Designing a minibinder against a DUF3105 domain-containing protein

The target is a DUF3105 domain-containing protein from Nitriliruptoria.

Target sequence: MVAIALVALLAGCSTGEGDVGTPTATARCAEPELPPIQFGSHLLGDTEPPVPYSSSPPTSGWHSSGAIPIGVGELSGPQQVSVLESGAVVITHGRLAATESTDLAALANGRFDGRIAVTPYERLTDGEVVLAGWGVLQRCDGVDVGAVETFVAAYAAEAPTVPGLDDVPRTEGVGDAP

Starting binder sequence: MEFKAVELESGNYMAEIYDSDGDLVAPNDEADKEDDTFFFEEEFYDSDDDEWKDALIIYNSKTDKLSAIDLDR

Folding the sequences together gives this model.
């Protein structure tokens, strides 16, 4: 009687990569992009940045003053950057189907309340959705709830600060600005 | 926002900024101009904090782009 012990050598207990799973391309979303991090201060009123952002939608740079709630509602570029600076994610979108709009609102008002802002963005085409964190963006051709979950896990703070009220963060990292 | 500027006999400019309701948000002050761009430091009304803040104001007359950079924060 030969007892064949199939020793499956489970090598690789050493791969506690420590990182939150980095978002990658999905069926609906491209690989994330890393626009250059741009430093800027507060803009007053509804005035515009003195120089173009490094990406569209913006992911860093000049931002608005005054308190901005994190939720569903139209945000200017500077207001979006204030939300990113607080540590939250901004989801921008073109014209969406009603079910997609409902799905985004459910994420922002429910599971990720206070961690996701959702805003239309005029430069996006119909059906386009862009996930933004500080210094990172991911372009999608629709609402992909799994991609949103992965992106928020990687790049959103657990408890964002109040957008527009705090000192300008001085971060060199991607995502999670203070 | 509406930027208004009047050329003085000296060749400098006096500039003011109004909101969409016609209320003054940056007082009349002298502005420097280079090419199509006006710039000056002046108080700017911050309606969010209900106070006047020191700002660097930049206006491009070719693009109609206005920036008011908060110098206090």

Every structure here is computed, and every statement about binding is inferred from those structures, not measured.

What happens with the binder swap I69→L? The variant comes out about level in the prediction with the starting design, which remains the reference, the best design so far. On the binder's sixth strand, I69 rests against target W62, whereas leucine meets target P50. Trading one nonpolar contact for another seems to make little difference.

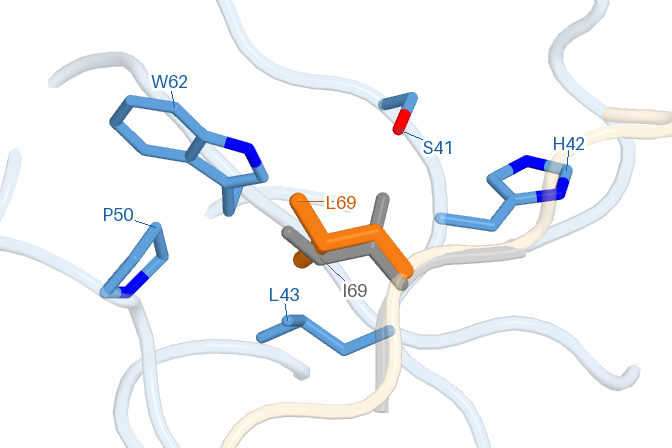
I69→L near target P50 and W62, with the old side chain gray, the new one orange and target residues blue. Throughout, dashed lines are the polar contacts of just the one model drawn; only those that persist from model to model count as bonds in the text.

How does R73→Q, at the binder's C-terminus, fare? The prediction is roughly a tie, so arginine stays. Both side chains lie against target H42, but glutamine lacks arginine's hydrogen bond to the backbone of target G164. That bond and the positive charge appear dispensable.

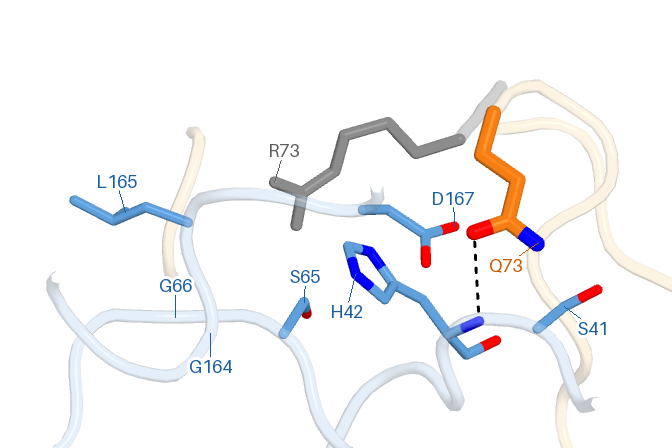
R73→Q, with target residues including H42 and G164.

What about K65→I, on the binder's sixth strand? This variant comes out ahead in the prediction and becomes the reference. Lysine lies against target E48, while isoleucine only grazes target E48 and P49, so the contacts do not explain the gain. Isoleucine's β-branched side chain favors strand geometry and may steady this part of the binder.

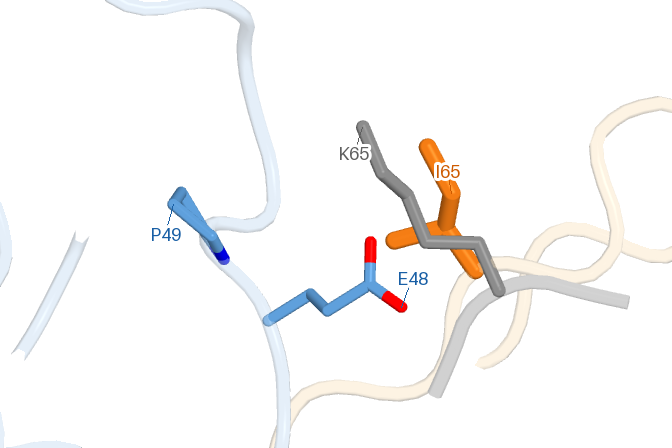
K65→I beside target E48 and P49.

What does A68→G do on the same strand? It falls behind in the prediction, and alanine is kept. Glycine preserves the backbone hydrogen bonds to target L44 and T47 but loses alanine's packing against T47. The missing methyl group probably matters, and glycine's flexibility may also loosen the strand.

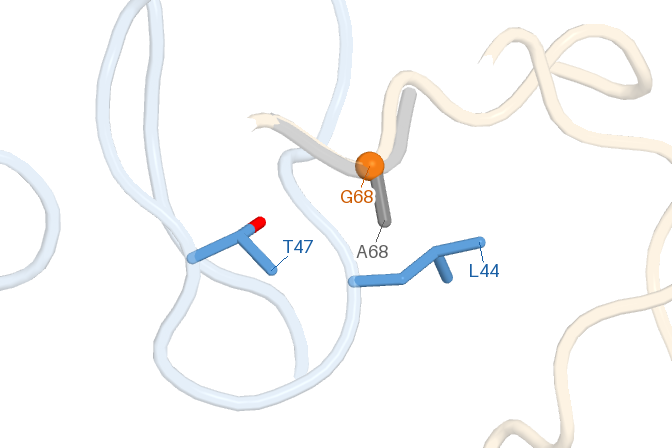
A68→G with target L44 and T47.

How does the binder respond to F44→L, D70→S and R73→D together? The variant comes out far behind in the prediction and is dropped. Binder position 44, on the fourth strand, loses its contact with target L44. Serine at 70 keeps the backbone hydrogen bond to target H42 and the contact with target L44, but no longer packs against H42. Aspartate at 73 replaces arginine's packing against H42 with a hydrogen bond. Binder M1 and A68 gain contacts with target G45 and L44, respectively. Lost packing is a plausible cause, though this variant alone cannot apportion the blame.

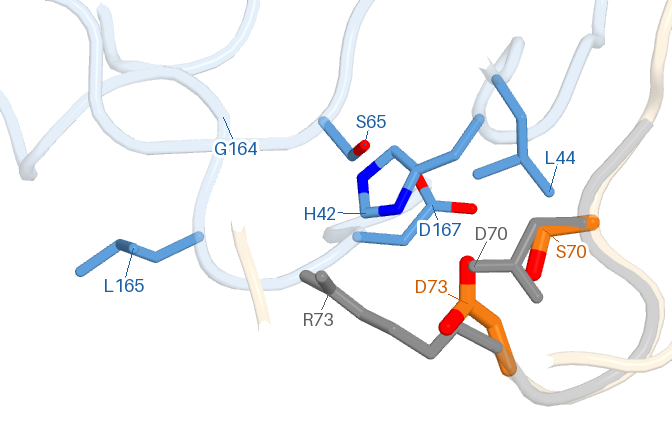
R73→D and D70→S, with target residues including H42 and L44.

What comes of combining M1→L, L66→M and D70→P? The prediction puts this variant far behind, and none of the swaps is kept. The binder's first residue shifts from brushing target G45 and D46 to brushing target T47. Methionine at 66 retains the backbone hydrogen bond to target E48 but loses leucine's packing against T47. Proline at 70 still touches target H42 and L44, but the backbone bond to H42 disappears, as does binder R73's contact with it. Proline has no amide hydrogen to donate, making it a likely culprit, though its effect is not isolated.

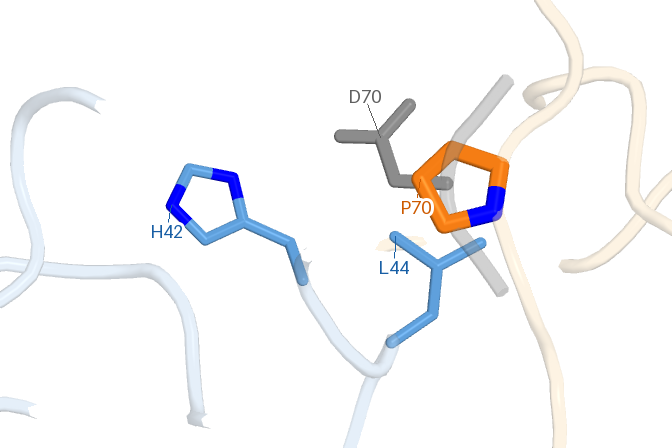
D70→P with target H42 and L44.

Where does S67→G leave the design? It lands far behind in the prediction, so serine stays. From the binder's sixth strand, serine hydrogen-bonds to the backbone of target E48 and sits against target P50. Glycine merely skims target T47 and E48. Binder I58 now meets P50, but this apparently cannot replace a small hydroxyl group anchoring the target's loop.

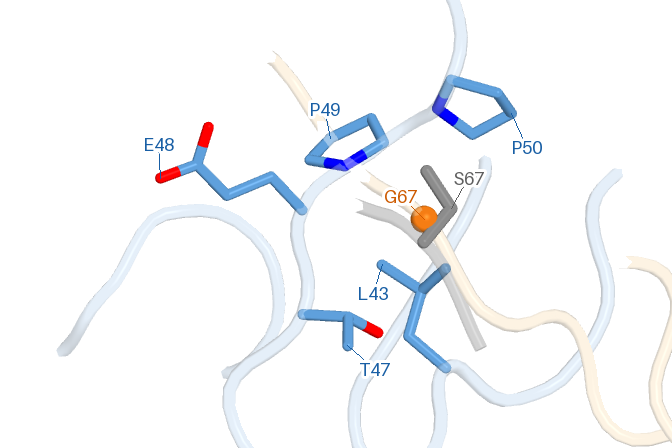
S67→G with target L43, T47, E48, P49 and P50.

What does the binder swap F44→L do alone? It comes out behind in the prediction and is not kept. The phenylalanine ring reaches target L44, while the smaller leucine makes no lasting contact with the target, suggesting that the ring's reach and broad nonpolar face are useful. The setback is smaller than when D70→S and R73→D accompany it, so one or both of those probably add to the loss.

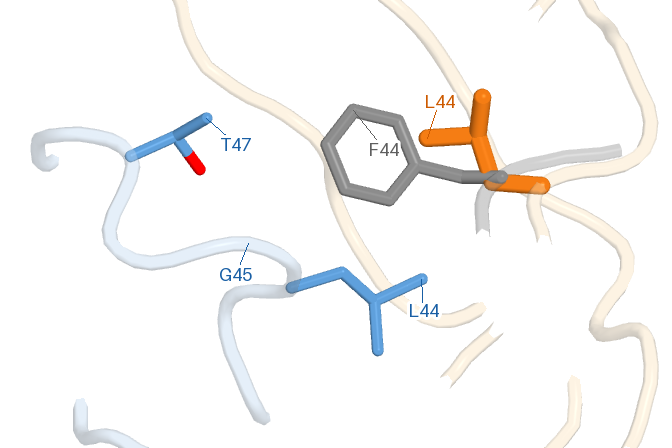
The binder swap F44→L with target L44, G45 and T47.

How does A68→V compare? It finishes about even in the prediction, and the reference keeps alanine. Valine holds the same backbone hydrogen bonds and T47 packing on the target, and adds contact with target L44. Binder M1 and F44 pick up target G45, while binder D48 loses target G66. Taken with the glycine result, this suggests that a small nonpolar side chain helps here and that a methyl group is enough.

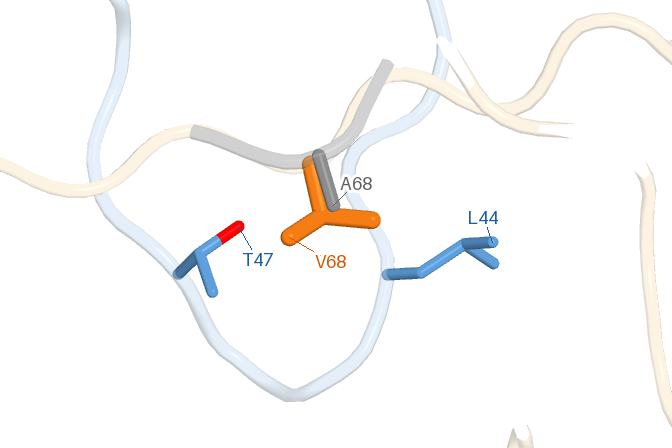
A68→V with target L44 and T47.

What is the effect of I17→V, on the binder's second strand? The variant comes out ahead in the prediction and is the new reference. Neither residue has a persistent contact with the target, so the interface offers no explanation. Removing one carbon may subtly change how the binder packs internally.

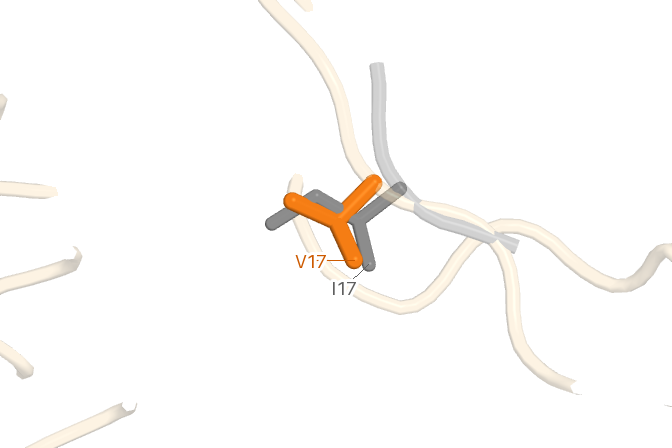
I17→V, with no target residue close enough to be drawn.

What follows from E2→K, N28→S and D48→N together? The prediction places this variant ahead, and all three swaps carry forward. Binder positions 2, on the first strand, and 28, in a loop, stay clear of the target before and after. At binder loop position 48, aspartate rests against target G66. Asparagine instead nestles against target G45 and S65, hydrogen-bonding to their backbones and also to target S64 and the S65 side chain. Binder D46 gains hydrogen bonds to target S65 and the G45 backbone, and binder F44 reaches target T47. An amide can donate hydrogen bonds where a carboxylate cannot, which may explain this network, but the gain belongs to the three swaps jointly.

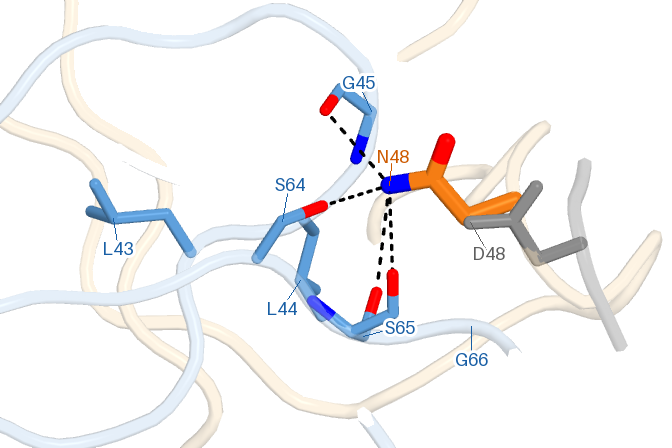
D48→N, with target residues including G45, S64, S65 and G66.

How does A55→F, on the binder's fifth strand, turn out? It comes out far behind in the prediction and is discarded. Alanine only just reaches target L44, whereas phenylalanine presses against it. Binder F3 and A68 also meet L44, and F3 meets target T47. However, binder F44 loses T47, and binder D46 loses both its L44 contact and its bond to the target G45 backbone. The added bulk seems to displace better placed neighbors.

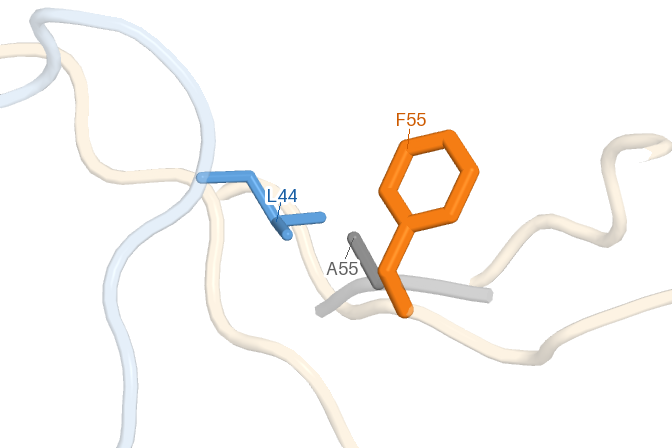
A55→F beside target L44.

What happens with N48→L in the binder's loop? The variant drops far behind in the prediction, and asparagine remains. No reliable binding arrangement emerges, so its contacts cannot be read. Leucine is close to asparagine in size but cannot form the side-chain hydrogen bonds around target G45, S64 and S65, which suggests that polarity matters here.

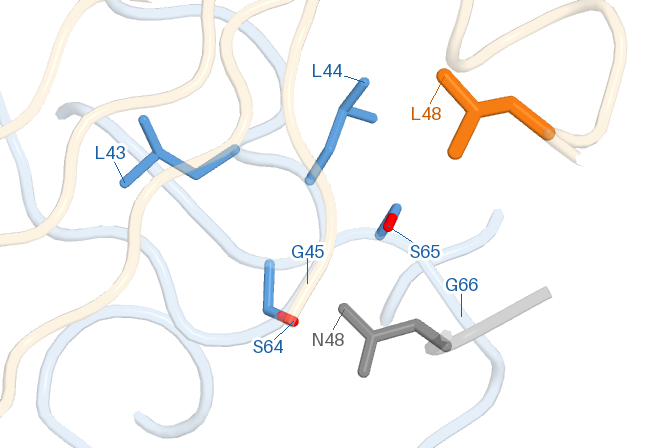
N48→L, with the variant laid onto the earlier design's pose near target G45, S64 and S65.

What about S67→L? In the prediction it trails far behind the reference, which keeps serine. Leucine contacts target L43, P50 and W62 but gives up the hydrogen bond to the target E48 backbone. Binder M1 gains target D46, and binder N48 and D49 gain target G66. Meanwhile, binder D46 and N48 lose their bonds to the target G45 backbone, and binder D46 its bond to target S65. With glycine also losing, this site appears to need a small hydrogen-bond donor more than extra nonpolar surface.

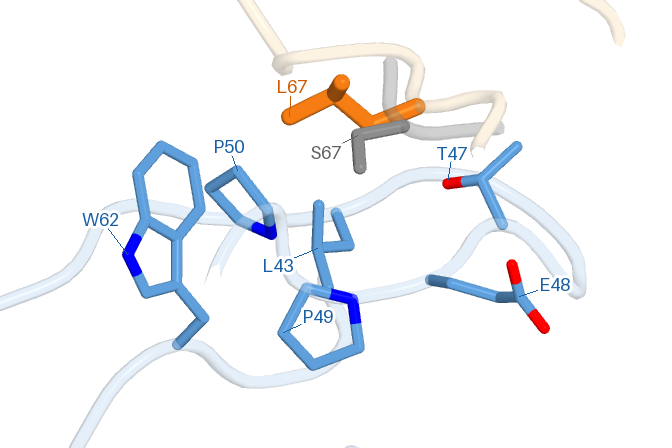
S67→L, with target residues including L43, E48, P50 and W62.

What does I58→L do on the binder's fifth strand? The two designs come out about level in the prediction, so isoleucine stays. Leucine turns a glancing contact with target P50 into a fuller one, evidently to little benefit.

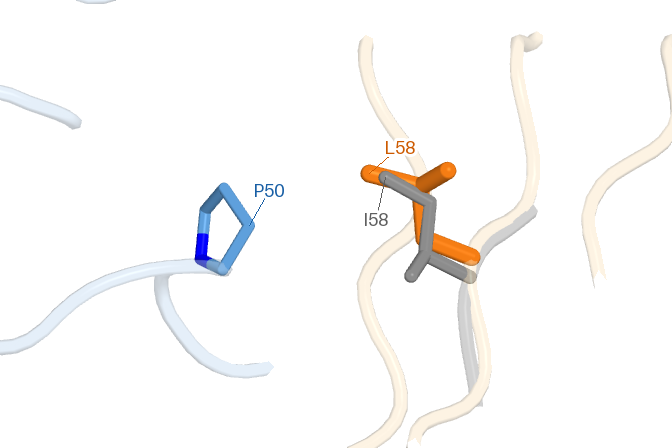
I58→L beside target P50.

How does the binder take L66→H? This variant comes out behind in the prediction and is set aside. The backbone hydrogen bond to target E48 survives, but the packing against target T47 is lost, as it is with methionine. Binder R73 gains a bond to the backbone of target L165. Leucine's branched, nonpolar tip probably fits against the threonine better than a polar ring does.

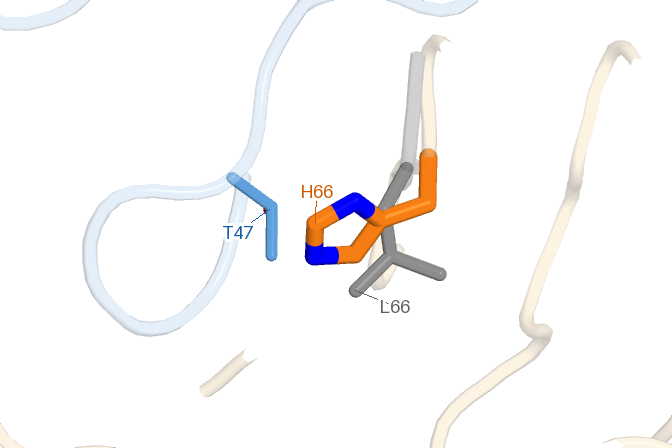
L66→H beside target T47.

What is the result of A55→L? The prediction leaves it far behind, and alanine is retained. Like alanine, leucine makes only slight contact with target L44, which binder F3 now also touches. As with phenylalanine at 55, binder F44 loses target T47, and binder D46 loses target L44 and its bond to the G45 backbone. The repeated pattern points to a lack of room.

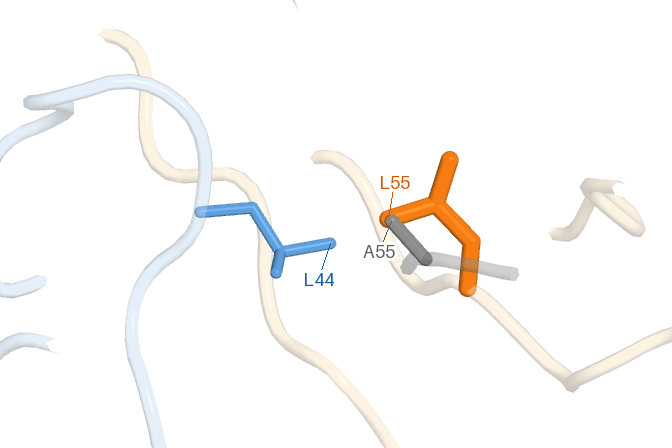
A55→L beside target L44.

How do Y13→F, P27→A and N48→D fare together? The variant comes out behind in the prediction, leaving the reference unchanged. Binder positions 13, on the second strand, and 27, in a loop, are away from the target in both designs. Aspartate at 48 loses asparagine's whole network with target G45, S64 and S65. Binder F44 and D46 let go of target L44, and F44 also of target T47, while binder F3 moves onto both. This fits a preference for asparagine, though the other swaps may contribute.

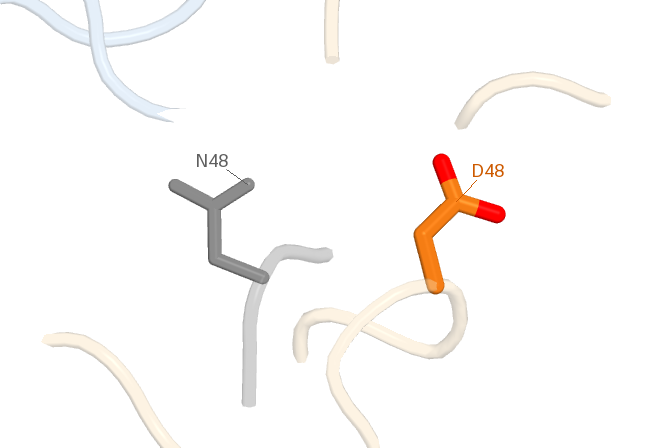
N48→D, with the old binder laid onto the new pose and no target residue close enough to be drawn.

The best design overall carries E2→K, I17→V, N28→S, D48→N and K65→I. It comes out far ahead of the start in the prediction, with a confidently modelled interface.

Final binder sequence: MKFKAVELESGNYMAEVYDSDGDLVAPSDEADKEDDTFFFEEEFYDSNDDEWKDALIIYNSKTDILSAIDLDR

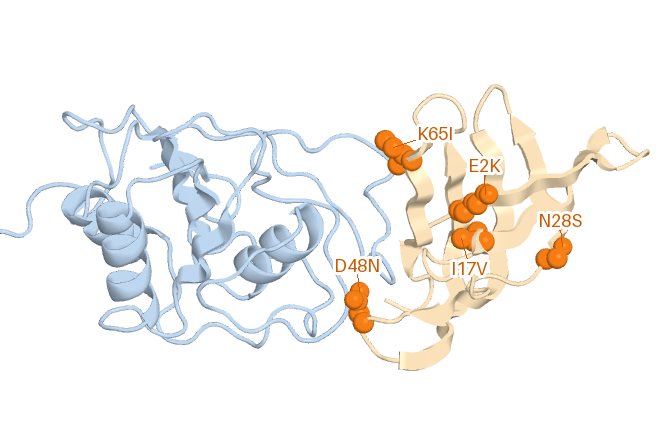
The final complex, with the target pale blue, the binder pale orange and side chains that differ from the start as orange spheres.

Against this target, the predictions favor a binder strand that pairs with the loop from target H42 to E48, through backbone hydrogen bonds at binder positions 66, 68 and 70. Along it, they favor leucine at 66 and alanine or valine at 68 against target T47, and serine at 67 to bond with the target E48 backbone. Aspartate at 70 is the cautious choice, since its replacements appear only in combinations. Isoleucine at 65 and valine at 17 help for reasons the contacts leave open.

Beside that strand, the predictions favor binder F44 against target L44 and T47, a small residue at binder 55, and the polar pair of binder D46 and N48 facing target G45 and S65. Binder positions 58, 69 and 73 tolerate the modest swaps tried. The choices to avoid are glycine at binder 67 or 68, bulk at 55 or 67, leucine at 44 or 48, histidine at 66 and probably proline at 70. Extra nonpolar contact is not predicted to pay when it costs the hydrogen bonds to the target's loops.